# Antibody Fv edits against fungal Rpb6

The target is RNA polymerase Rpb6, from fungi.

Target sequence: MGAGREKFDKPNEVRVTTPYLTKYERARILGTRALQISMNAPILVPLEGETDPLEIAIKELSQRKIPLIIRRYLPDGSFEDWSVSELKTD

Starting Fv, numbered sequentially along each chain: VH: QVQLEQSGAEVKKPGSSVKVSCKASGPPSPPSSFSWVRQAPGQGLEWMGRIDPEDGETNYAQKFQGRVTFTADKSTATSYMELRSLKSEDTAVYYCARPSDYSSSSDKPVWGLGTTVTVSS VL: DIVMTQSPLSLPVIPGEPASISCRSSQSVQDPHIILRLDWYLQKPGQSPQLLIYLASDRASGVPDRFSGSGSGTDFTLTISRVEAEDVGVYYCLQYQGNLRWTFGGGTKLEIK

Backbone model:
């Protein structure tokens, strides 16, 4: 390891944060995905009449089909990367 | 380190099917998805789709929807790709790959060596 | 569908000189805590693709430091600070949308001039 700043250029190997999608992350993810859908991104779930991008994103989240990664920074400057699809929702 | 072992080269006639296998071997690791990618001679890489061996869930690229079927046997850590109604333009090297989600310490992508499928009359 | 536009298609270089390859994604992400997974691969002649750069900028294990990746949003660049003879091959960018879909760029063939 070189300089201290340079130690954190890769995600942490062992993850210690919650395996649950937080409510702030949920809002982030849904907003980002709805924007992508409104800009004609491929929809990854079957639709049953839904046309609103946010409704579609909510359906995708419920089926674990949101194709995004969340980066969580820890107090020491290190970070963890979590696929949205691996996070638990309640 | 995990390795992906693919079945041997195939020569097929138009209209037939081919089934290529891909077995994950090496140190024990959690099960992960298999992606299938092909490369025609002199052409770029083309993603065909993927399968999750834990639940059998698949996603197929639109171009291959209806012609390709992925299966997996989690007890043998093996995925199979079957491409039906072969045409000469299906002549290619077929790769399996294990993607990385970068969420674990041993998690980097692994590619098989490829399986050459030649479709000729 | 997501389109990955890669340029140039062919890149003849003189050994020791720098090289730069670009890739543009038709999709963007505007939240800095949401990571666009864009990887760079090298396929040497007769070999399987091998990972060079992941998450746009992170060098894979064992990859020389003359390789670097940069970019965000829709525009990404792979830079080789000093090209060596062993760097010959075809470079691909890959946008990986979770475990659900991969999209490759068209490839850039790097050649020694």
């Amino acid at each position: 390891m070189g300089a201290g700043r340079e130690k954190f250029d890769k995600p942490n190997e062992v993850r210690v944060t919650t395996p649950y999608l937080t409510k702030y992350e949920r809002a982030r993810i849904l907003g980002t995905r709805a924007l992508q859908i409104s800009m004609n991104a491929p929809i990854l779930v079957p639709l049953e009449g839904e046309t609103d991008p946010l409704e579609i994103a909510i359906k995708e989240l419920s089926q674990r089909k949101i194709p995004l990664i969340i980066r969580r920074y820890l107090p020491d400057g290190s970070f963890e990367d979590w696929s949205v699809s691996e996070l638990k929702t309640d | 380190q995990v390795q992906l072992e693919q079945s041997g080269a195939e020569v097929k006639k138009p209209g037939s099917s081919v089934k290529v296998s891909c077995k994950a071997s090496g140190p024990p690791s959690p099960p992960s998805s298999f992606s299938w990618v092909r490369q025609a001679p002199g052409q770029g890489l083309e993603w065909m789709g993927r399968i999750d061996p834990e639940d059998g869930e698949t996603n197929y690229a639109q171009k291959f929807q209806g012609r390709v079927t992925f299966t997996a046997d989690k007890s043998t850590a093996t995925s199979y790709m079957e491409l039906r109604s072969l045409k000469s333009e299906d002549t290619a090297v077929y790769y399996c790959a294990r993607p990385s989600d970068y969420s674990s310490s041993s998690d980097k992508p692994v590619w098989g060596l490829g399986t050459t499928v030649t479709v000729s009359s | 569908d997501i389109v990955m536009t890669q340029s140039p298609l062919s890149l003849p270089v003189i050994p020791g000189e720098p090289a730069s390859i670009s890739c543009r994604s038709s999709q963007s992400v505007q939240d800095p805590h949401i990571i666009l997974r864009l990887d760079w691969y090298l396929q040497k002649p007769g070999q399987s693709p091998q990972l060079l750069i992941y998450l746009a900028s992170d060098r894979a294990s064992g990859v020389p430091d003359r390789f670097s990746g940069s970019g965000s949003g829709t525009d990404f660049t792979l830079t080789i600070s000093r090209v060596e003879a062993e760097d010959v091959g075809v470079y691909y960018c890959l946008q990986y949308q979770g475990n659900l879909r991969w999209t490759f760029g068209g490839g850039t063939k790097l050649e020694i001039k």

All structures and changes in binding here are computed predictions, and none has been measured.

## CDR-L1 and its neighboring loops

The first mutant changes light-chain isoleucine 35 to lysine, for a large predicted loss. Ile35, in CDR-L1, forms a backbone hydrogen bond with target Ile69 and rests against both that residue and target Arg71. With lysine, the model cannot place the antibody reliably. A positive charge probably suits neither the hydrophobic isoleucine nor the positive arginine.

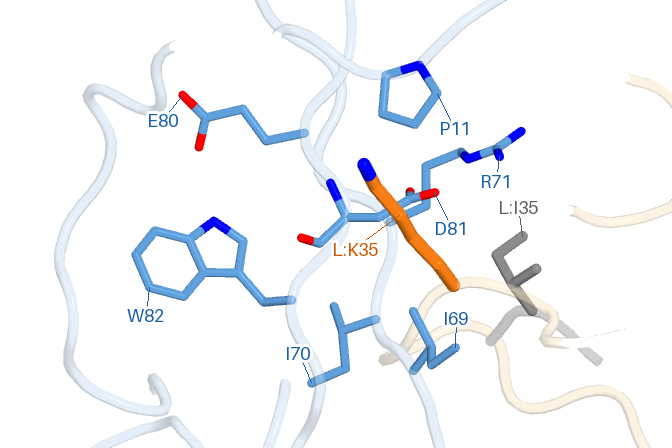
Light-chain isoleucine 35 to lysine, overlaid on the earlier pose near target Ile69 and Arg71, with the old side chain gray, the new one orange and target residues blue. Here and below, any dashes link polar atoms that lie close in one sampled model; the text counts only contacts that most of the models share.

Combining heavy-chain asparagine 59 to arginine, light-chain arginine 37 to valine and light-chain leucine 55 to threonine leaves predicted binding about unchanged. Heavy-chain Arg59 hydrogen-bonds to the backbone of target Ile43, and light-chain Val37 touches target Pro67, Leu68 and Ile69, where arginine met only Ile69. Light-chain position 55 stays marginal. The pose shifts, costing heavy-chain Glu57 its salt bridge with target Lys65, so gains and losses may cancel. The starting design stays.

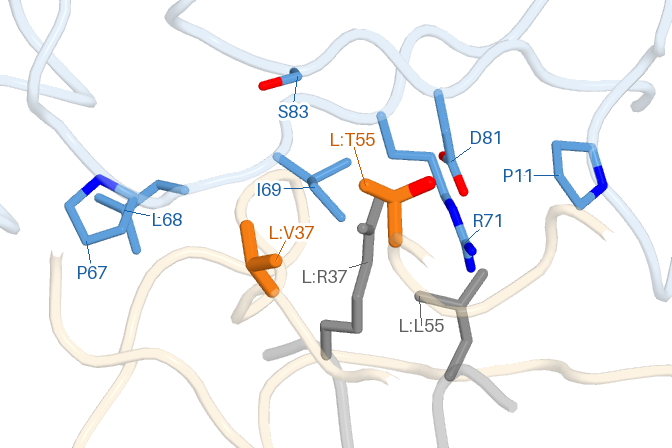
Light-chain arginine 37 to valine and leucine 55 to threonine, with target Pro67, Leu68 and Ile69.

Heavy-chain aspartate 101 to glutamine, light-chain glutamine 30 to valine and light-chain asparagine 99 to tyrosine are together computed to be very unfavorable. Heavy-chain Asp101 sat near the like-charged target Glu86, while the two light-chain residues had little or no contact. The mutant has no dependable placement, and the old contacts do not explain why.

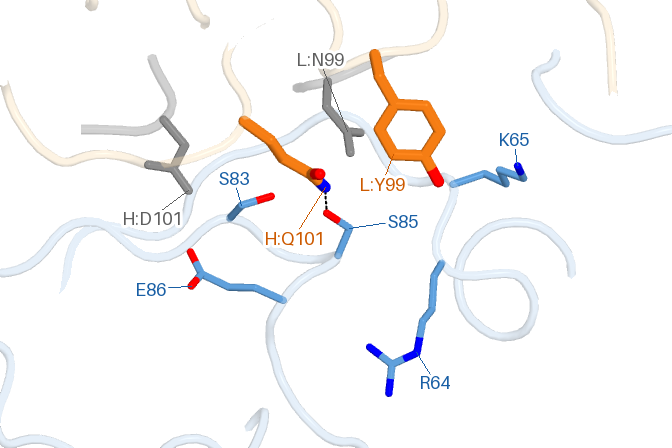
Heavy-chain aspartate 101 to glutamine and light-chain asparagine 99 to tyrosine, with target Ser85 and Glu86.

Light-chain glutamine 97 to phenylalanine is predicted to be harmful. This CDR-L3 glutamine lies against target Pro67. The ring keeps that contact and adds target Leu44, but the pose moves. The extra hydrophobic contact may not repay the cost of accommodating a bulkier side chain.

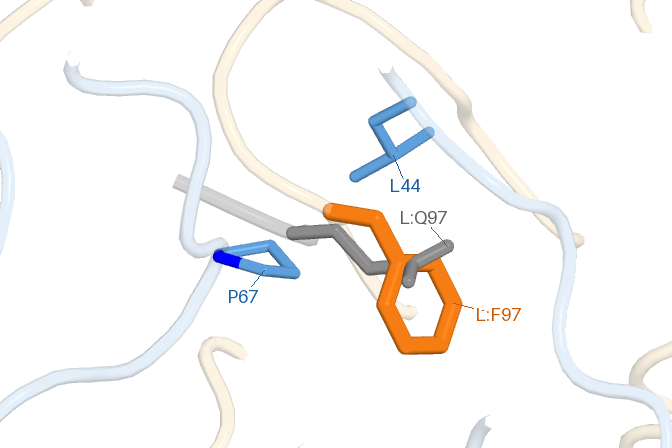
Light-chain glutamine 97 to phenylalanine, with target Leu44 and Pro67.

With light-chain aspartate 31 to lysine, the antibody is far less likely to bind, by the model. Asp31 forms a salt bridge with Arg28 on a target helix. Reversing the charge presumably turns attraction into repulsion, and no trustworthy complex emerges.

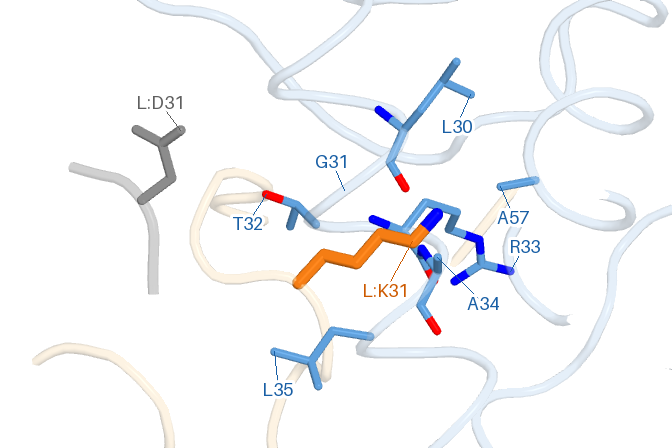
Light-chain aspartate 31 to lysine, overlaid on the earlier pose near target Thr32, Arg33 and Leu35.

Predicted binding is greatly reduced by light-chain aspartate 31 to tryptophan, histidine 33 to tyrosine and glycine 98 to phenylalanine. Besides the Asp31 salt bridge, this disturbs light-chain His33, which hydrogen-bonds to target Arg28, lies against Arg28 and Tyr73, and pairs its backbone with Arg71. Light-chain Gly98 only grazed target Pro67. The mutant's placement is uncertain, and the lost charge cannot be separated from the added bulk.

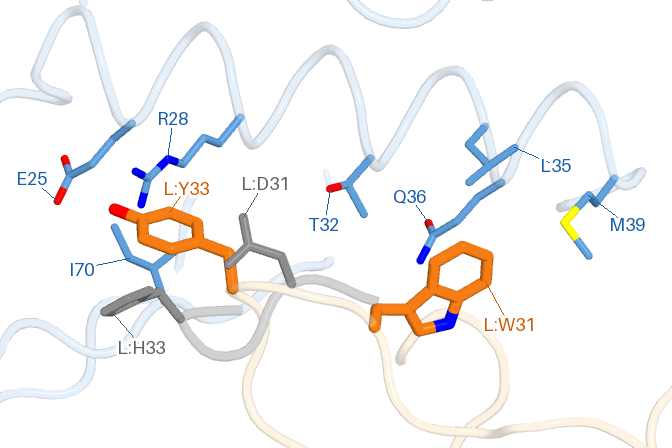
Light-chain histidine 33 to tyrosine and aspartate 31 to tryptophan, with target Arg28, Thr32 and Gln36.

Light-chain isoleucine 35 to tyrosine is predicted to be harmless, with no clear benefit. Tyrosine keeps the backbone bond to target Ile69 and gives up packing against it, while touching and hydrogen-bonding to target Arg71. The site appears to tolerate a large, uncharged side chain. The starting design remains the best design so far.

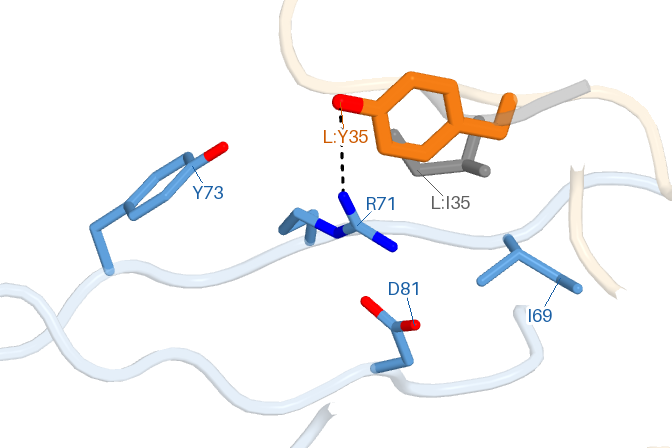
Light-chain isoleucine 35 to tyrosine, with target Ile69, Arg71, Tyr73 and Asp81.

## CDR-L2 and the target's strands

Light-chain aspartate 58 to lysine brings a predicted gain. The CDR-L2 aspartate only brushed target Asp9 and Arg71, and lysine has no lasting contact. The pose shifts and light-chain Leu55 settles against target Ile69, while the contacts with target Lys65 and the hydrogen bond from light-chain His33 to target Arg28 disappear. Removing a negative charge near target Asp9 may help, but the contacts offer no clear explanation. This becomes the best design so far.

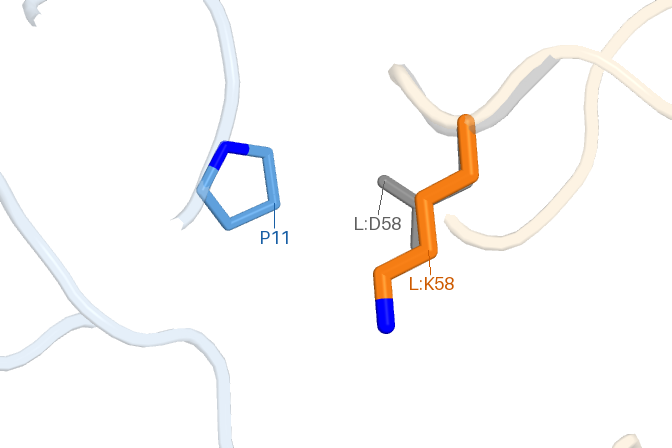
Light-chain aspartate 58 to lysine near target Pro11, with the old binder overlaid on the new pose.

On this background, light-chain isoleucine 35 to lysine is computed to be strongly unfavorable. The backbone bond to target Ile69 survives in a shifted pose, and lysine even forms a salt bridge with target Asp81. However, packing against target Arg71 gives way to two positive charges side by side, which the salt bridge apparently cannot offset.

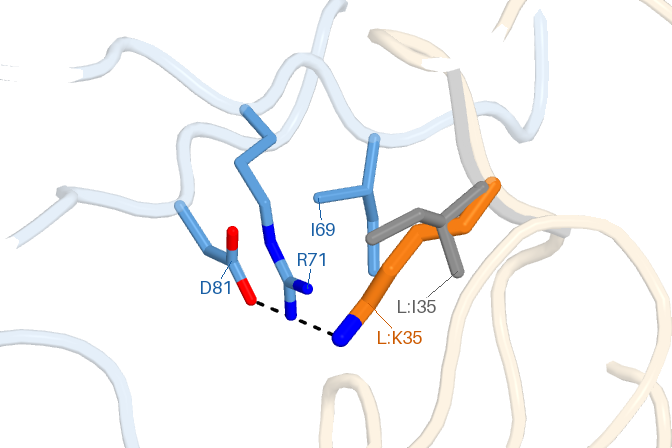
Light-chain isoleucine 35 to lysine, with target Ile69, Arg71 and Asp81.

Light-chain aspartate 31 to asparagine, arginine 37 to tyrosine and serine 57 to proline give a large predicted loss. Asn31 still touches target Arg28 but cannot form the salt bridge. Tyr37 gains packing with target Ile69 and a hydrogen bond to Asp81, while Pro57 loses the serine's contact with target Pro11. The pose also shifts. The missing salt bridge is a plausible cause, though it is not isolated here.

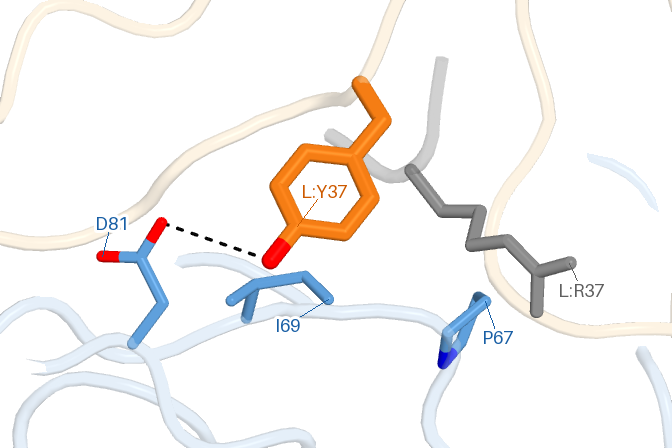
Light-chain arginine 37 to tyrosine, with target Pro67, Ile69 and Asp81.

## The target's helix and adjoining loops

The mutant with heavy-chain serine 104 to threonine, light-chain histidine 33 to asparagine and light-chain isoleucine 35 to glycine is much less likely to bind, by the model. The heavy-chain serine had no steady partner, but the light-chain pair lay against target Arg28, Arg71 and Tyr73. No reliable arrangement is found. Smaller side chains would remove packing, and glycine may loosen the backbone that pairs with the target strand.

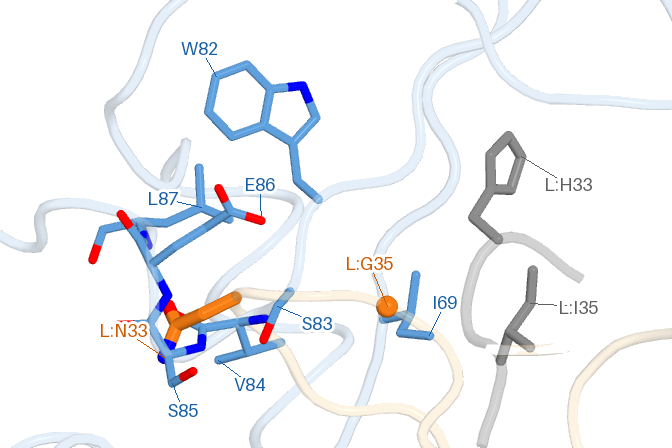
Light-chain histidine 33 to asparagine and isoleucine 35 to glycine, overlaid on the earlier pose near target Ile69, Trp82 and Ser83.

Light-chain glutamine 27 to tyrosine, leucine 36 to valine and leucine 100 to isoleucine are jointly predicted to be very harmful. Gln27 rested against target Gln36, Leu100 met target Leu44, and light-chain Leu36 was barely in contact. The mutant cannot be positioned with confidence. Two of the edits look conservative, although branching next to the backbone can alter a loop's shape, and no single cause stands out.

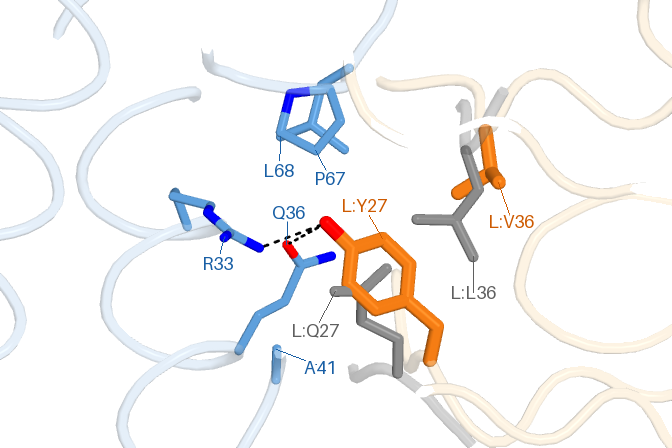
Light-chain glutamine 27 to tyrosine and leucine 36 to valine, with target Gln36, Ala41 and Leu68.

Changing light-chain isoleucine 34 to asparagine sharply reduces predicted binding. Ile34 nestles among target Arg28, Ile29, Thr32 and Leu68, where helix meets strand. Asparagine leaves the model without a convincing complex, probably because a polar amide is costly to bury in this largely hydrophobic pocket.

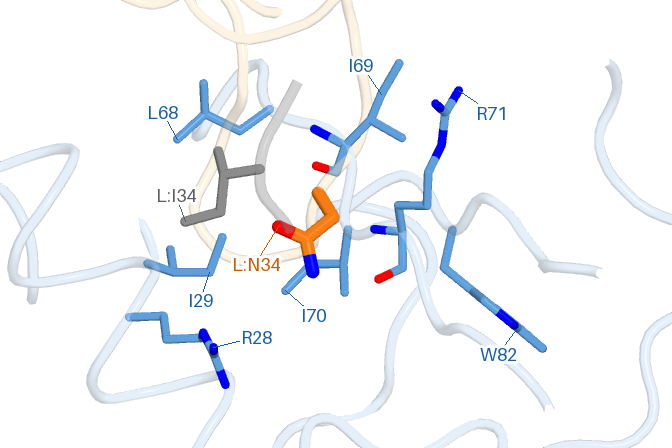
Light-chain isoleucine 34 to asparagine, overlaid on the earlier pose near target Arg28, Ile29 and Leu68.

Light-chain serine 57 to aspartate is a predicted loss. Serine sits against target Pro11, whereas aspartate holds no steady contact. Light-chain Lys58 now bridges to target Asp81 but also approaches the positive target Arg71. Lost packing and a negative charge near target Asp9 and Asp81 could both contribute.

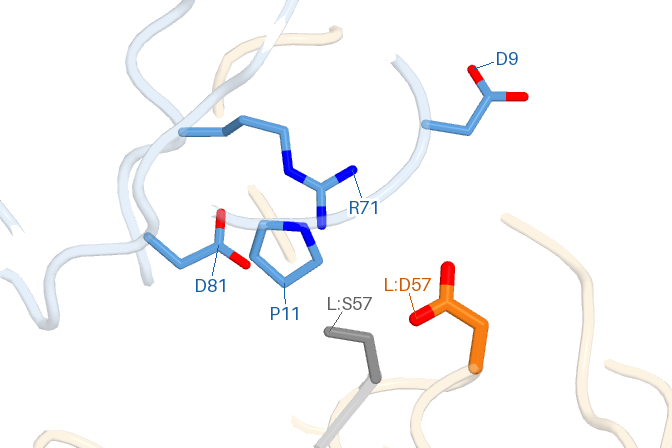
Light-chain serine 57 to aspartate, with target Asp9, Pro11, Arg71 and Asp81.

## The strand face and its rim

Predicted binding is improved by light-chain isoleucine 35 to leucine. In the best design so far, Ile35 has its backbone bond to target Ile69 but packs only against target Arg71. Leucine keeps the bond and lies against both residues, suggesting that branching farther from the backbone fits this surface better. Light-chain Leu55 also reaches target Ser83, and light-chain Ser68 meets target Lys10. Leu35 is carried forward with Lys58.

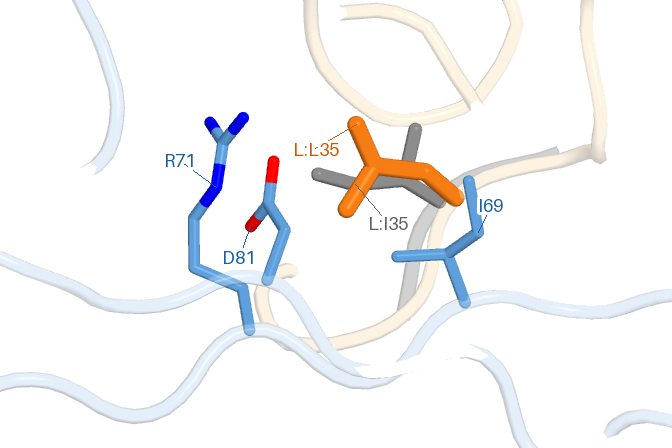
Light-chain isoleucine 35 to leucine, with target Ile69, Arg71 and Asp81.

Light-chain glutamine 27 to tryptophan, serine 28 to threonine and valine 29 to alanine are computed to be highly unfavorable together. Gln27 and Ser28 engaged target Gln36 through packing and a backbone hydrogen bond, and Val29 skimmed the same helix. The new placement is unreliable. Both mutants with an aromatic at light-chain position 27 fare poorly, but each carries other edits.

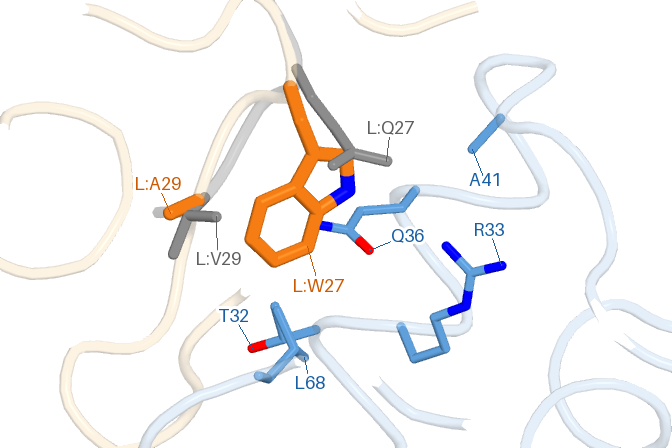
Light-chain glutamine 27 to tryptophan and valine 29 to alanine, overlaid on the earlier pose near target Thr32 and Gln36.

Light-chain serine 28 to threonine, aspartate 31 to serine and leucine 35 to phenylalanine produce a large predicted loss. Thr28 adds contact with target Met39, and Phe35 adds target Asp81 while keeping leucine's partners. Ser31, however, offers target Arg28 only a hydrogen bond in place of the salt bridge. That fits the other replacements of light-chain Asp31, though the other two edits may share responsibility.

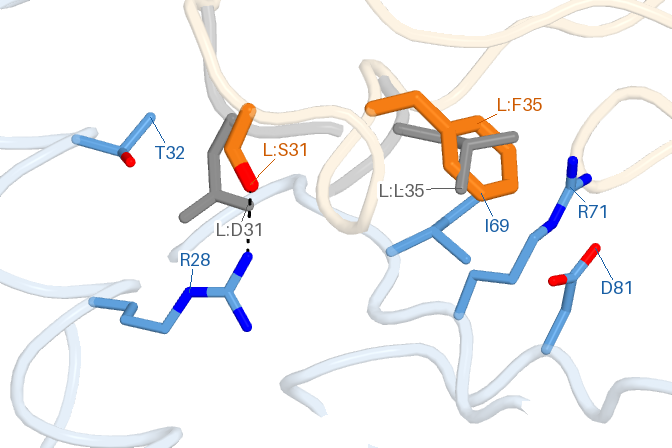
Light-chain leucine 35 to phenylalanine and aspartate 31 to serine, with target Arg28, Ile69, Arg71 and Asp81.

Heavy-chain serine 104 to threonine, heavy-chain aspartate 107 to tyrosine and light-chain leucine 55 to lysine are together predicted to be helpful. Neither heavy-chain position has a steady target contact before or after. Light-chain Lys55 keeps leucine's packing against target Ile69, hydrogen-bonds to Ser83 and forms a salt bridge with Glu86. A long hydrocarbon stem with a charged tip suits that mixed surface, although the gain cannot be assigned to lysine alone. All three edits are kept.

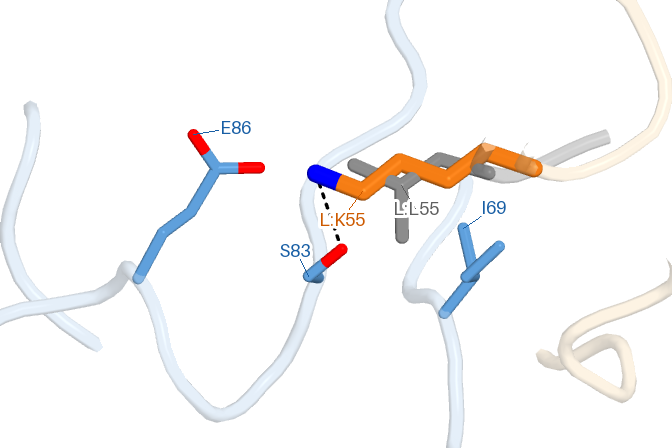
Light-chain leucine 55 to lysine, with target Ile69, Ser83 and Glu86.

## The resulting design

This last mutant is the best overall, with a confidently modelled interface and predicted binding greatly improved over the start. It carries light-chain Leu35, Lys55 and Lys58, plus heavy-chain Thr104 and Tyr107.

Final sequence: VH: QVQLEQSGAEVKKPGSSVKVSCKASGPPSPPSSFSWVRQAPGQGLEWMGRIDPEDGETNYAQKFQGRVTFTADKSTATSYMELRSLKSEDTAVYYCARPSDYSTSSYKPVWGLGTTVTVSS VL: DIVMTQSPLSLPVIPGEPASISCRSSQSVQDPHILLRLDWYLQKPGQSPQLLIYKASKRASGVPDRFSGSGSGTDFTLTISRVEAEDVGVYYCLQYQGNLRWTFGGGTKLEIK

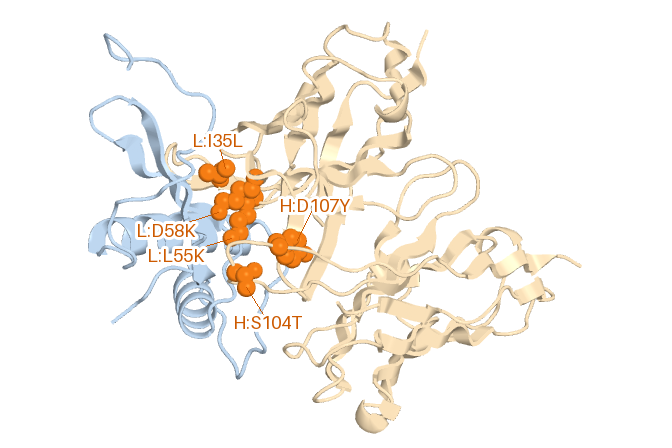
The whole final complex, with the target pale blue, the binder pale orange and side chains that differ from the start as orange spheres.

## What Rpb6 wants from a binder

The predictions favor an interface carried by the light chain, with CDR-L1 spanning the target's helix and strand. Light-chain position 31 should offer a negative charge to target Arg28, and position 34 a hydrophobic side chain for the pocket at target Ile29, Thr32 and Leu68. Light-chain His33 and Leu35 pair their backbones with target Arg71 and Ile69. Leucine does best at position 35, and tyrosine is tolerated. Histidine seems worth keeping, though it was only replaced alongside other edits.

In CDR-L2, the predictions favor serine over aspartate at light-chain position 57, against target Pro11, and lysine over aspartate at 58. More tentatively, they favor a lysine at 55 that reaches target Glu86.

On the light chain, they argue against removing the charge at 31, an asparagine at 34, a lysine at 35 beside target Arg71, and a phenylalanine at 97. Extra contacts alone are a poor guide, since several mutants add them and still show a predicted loss.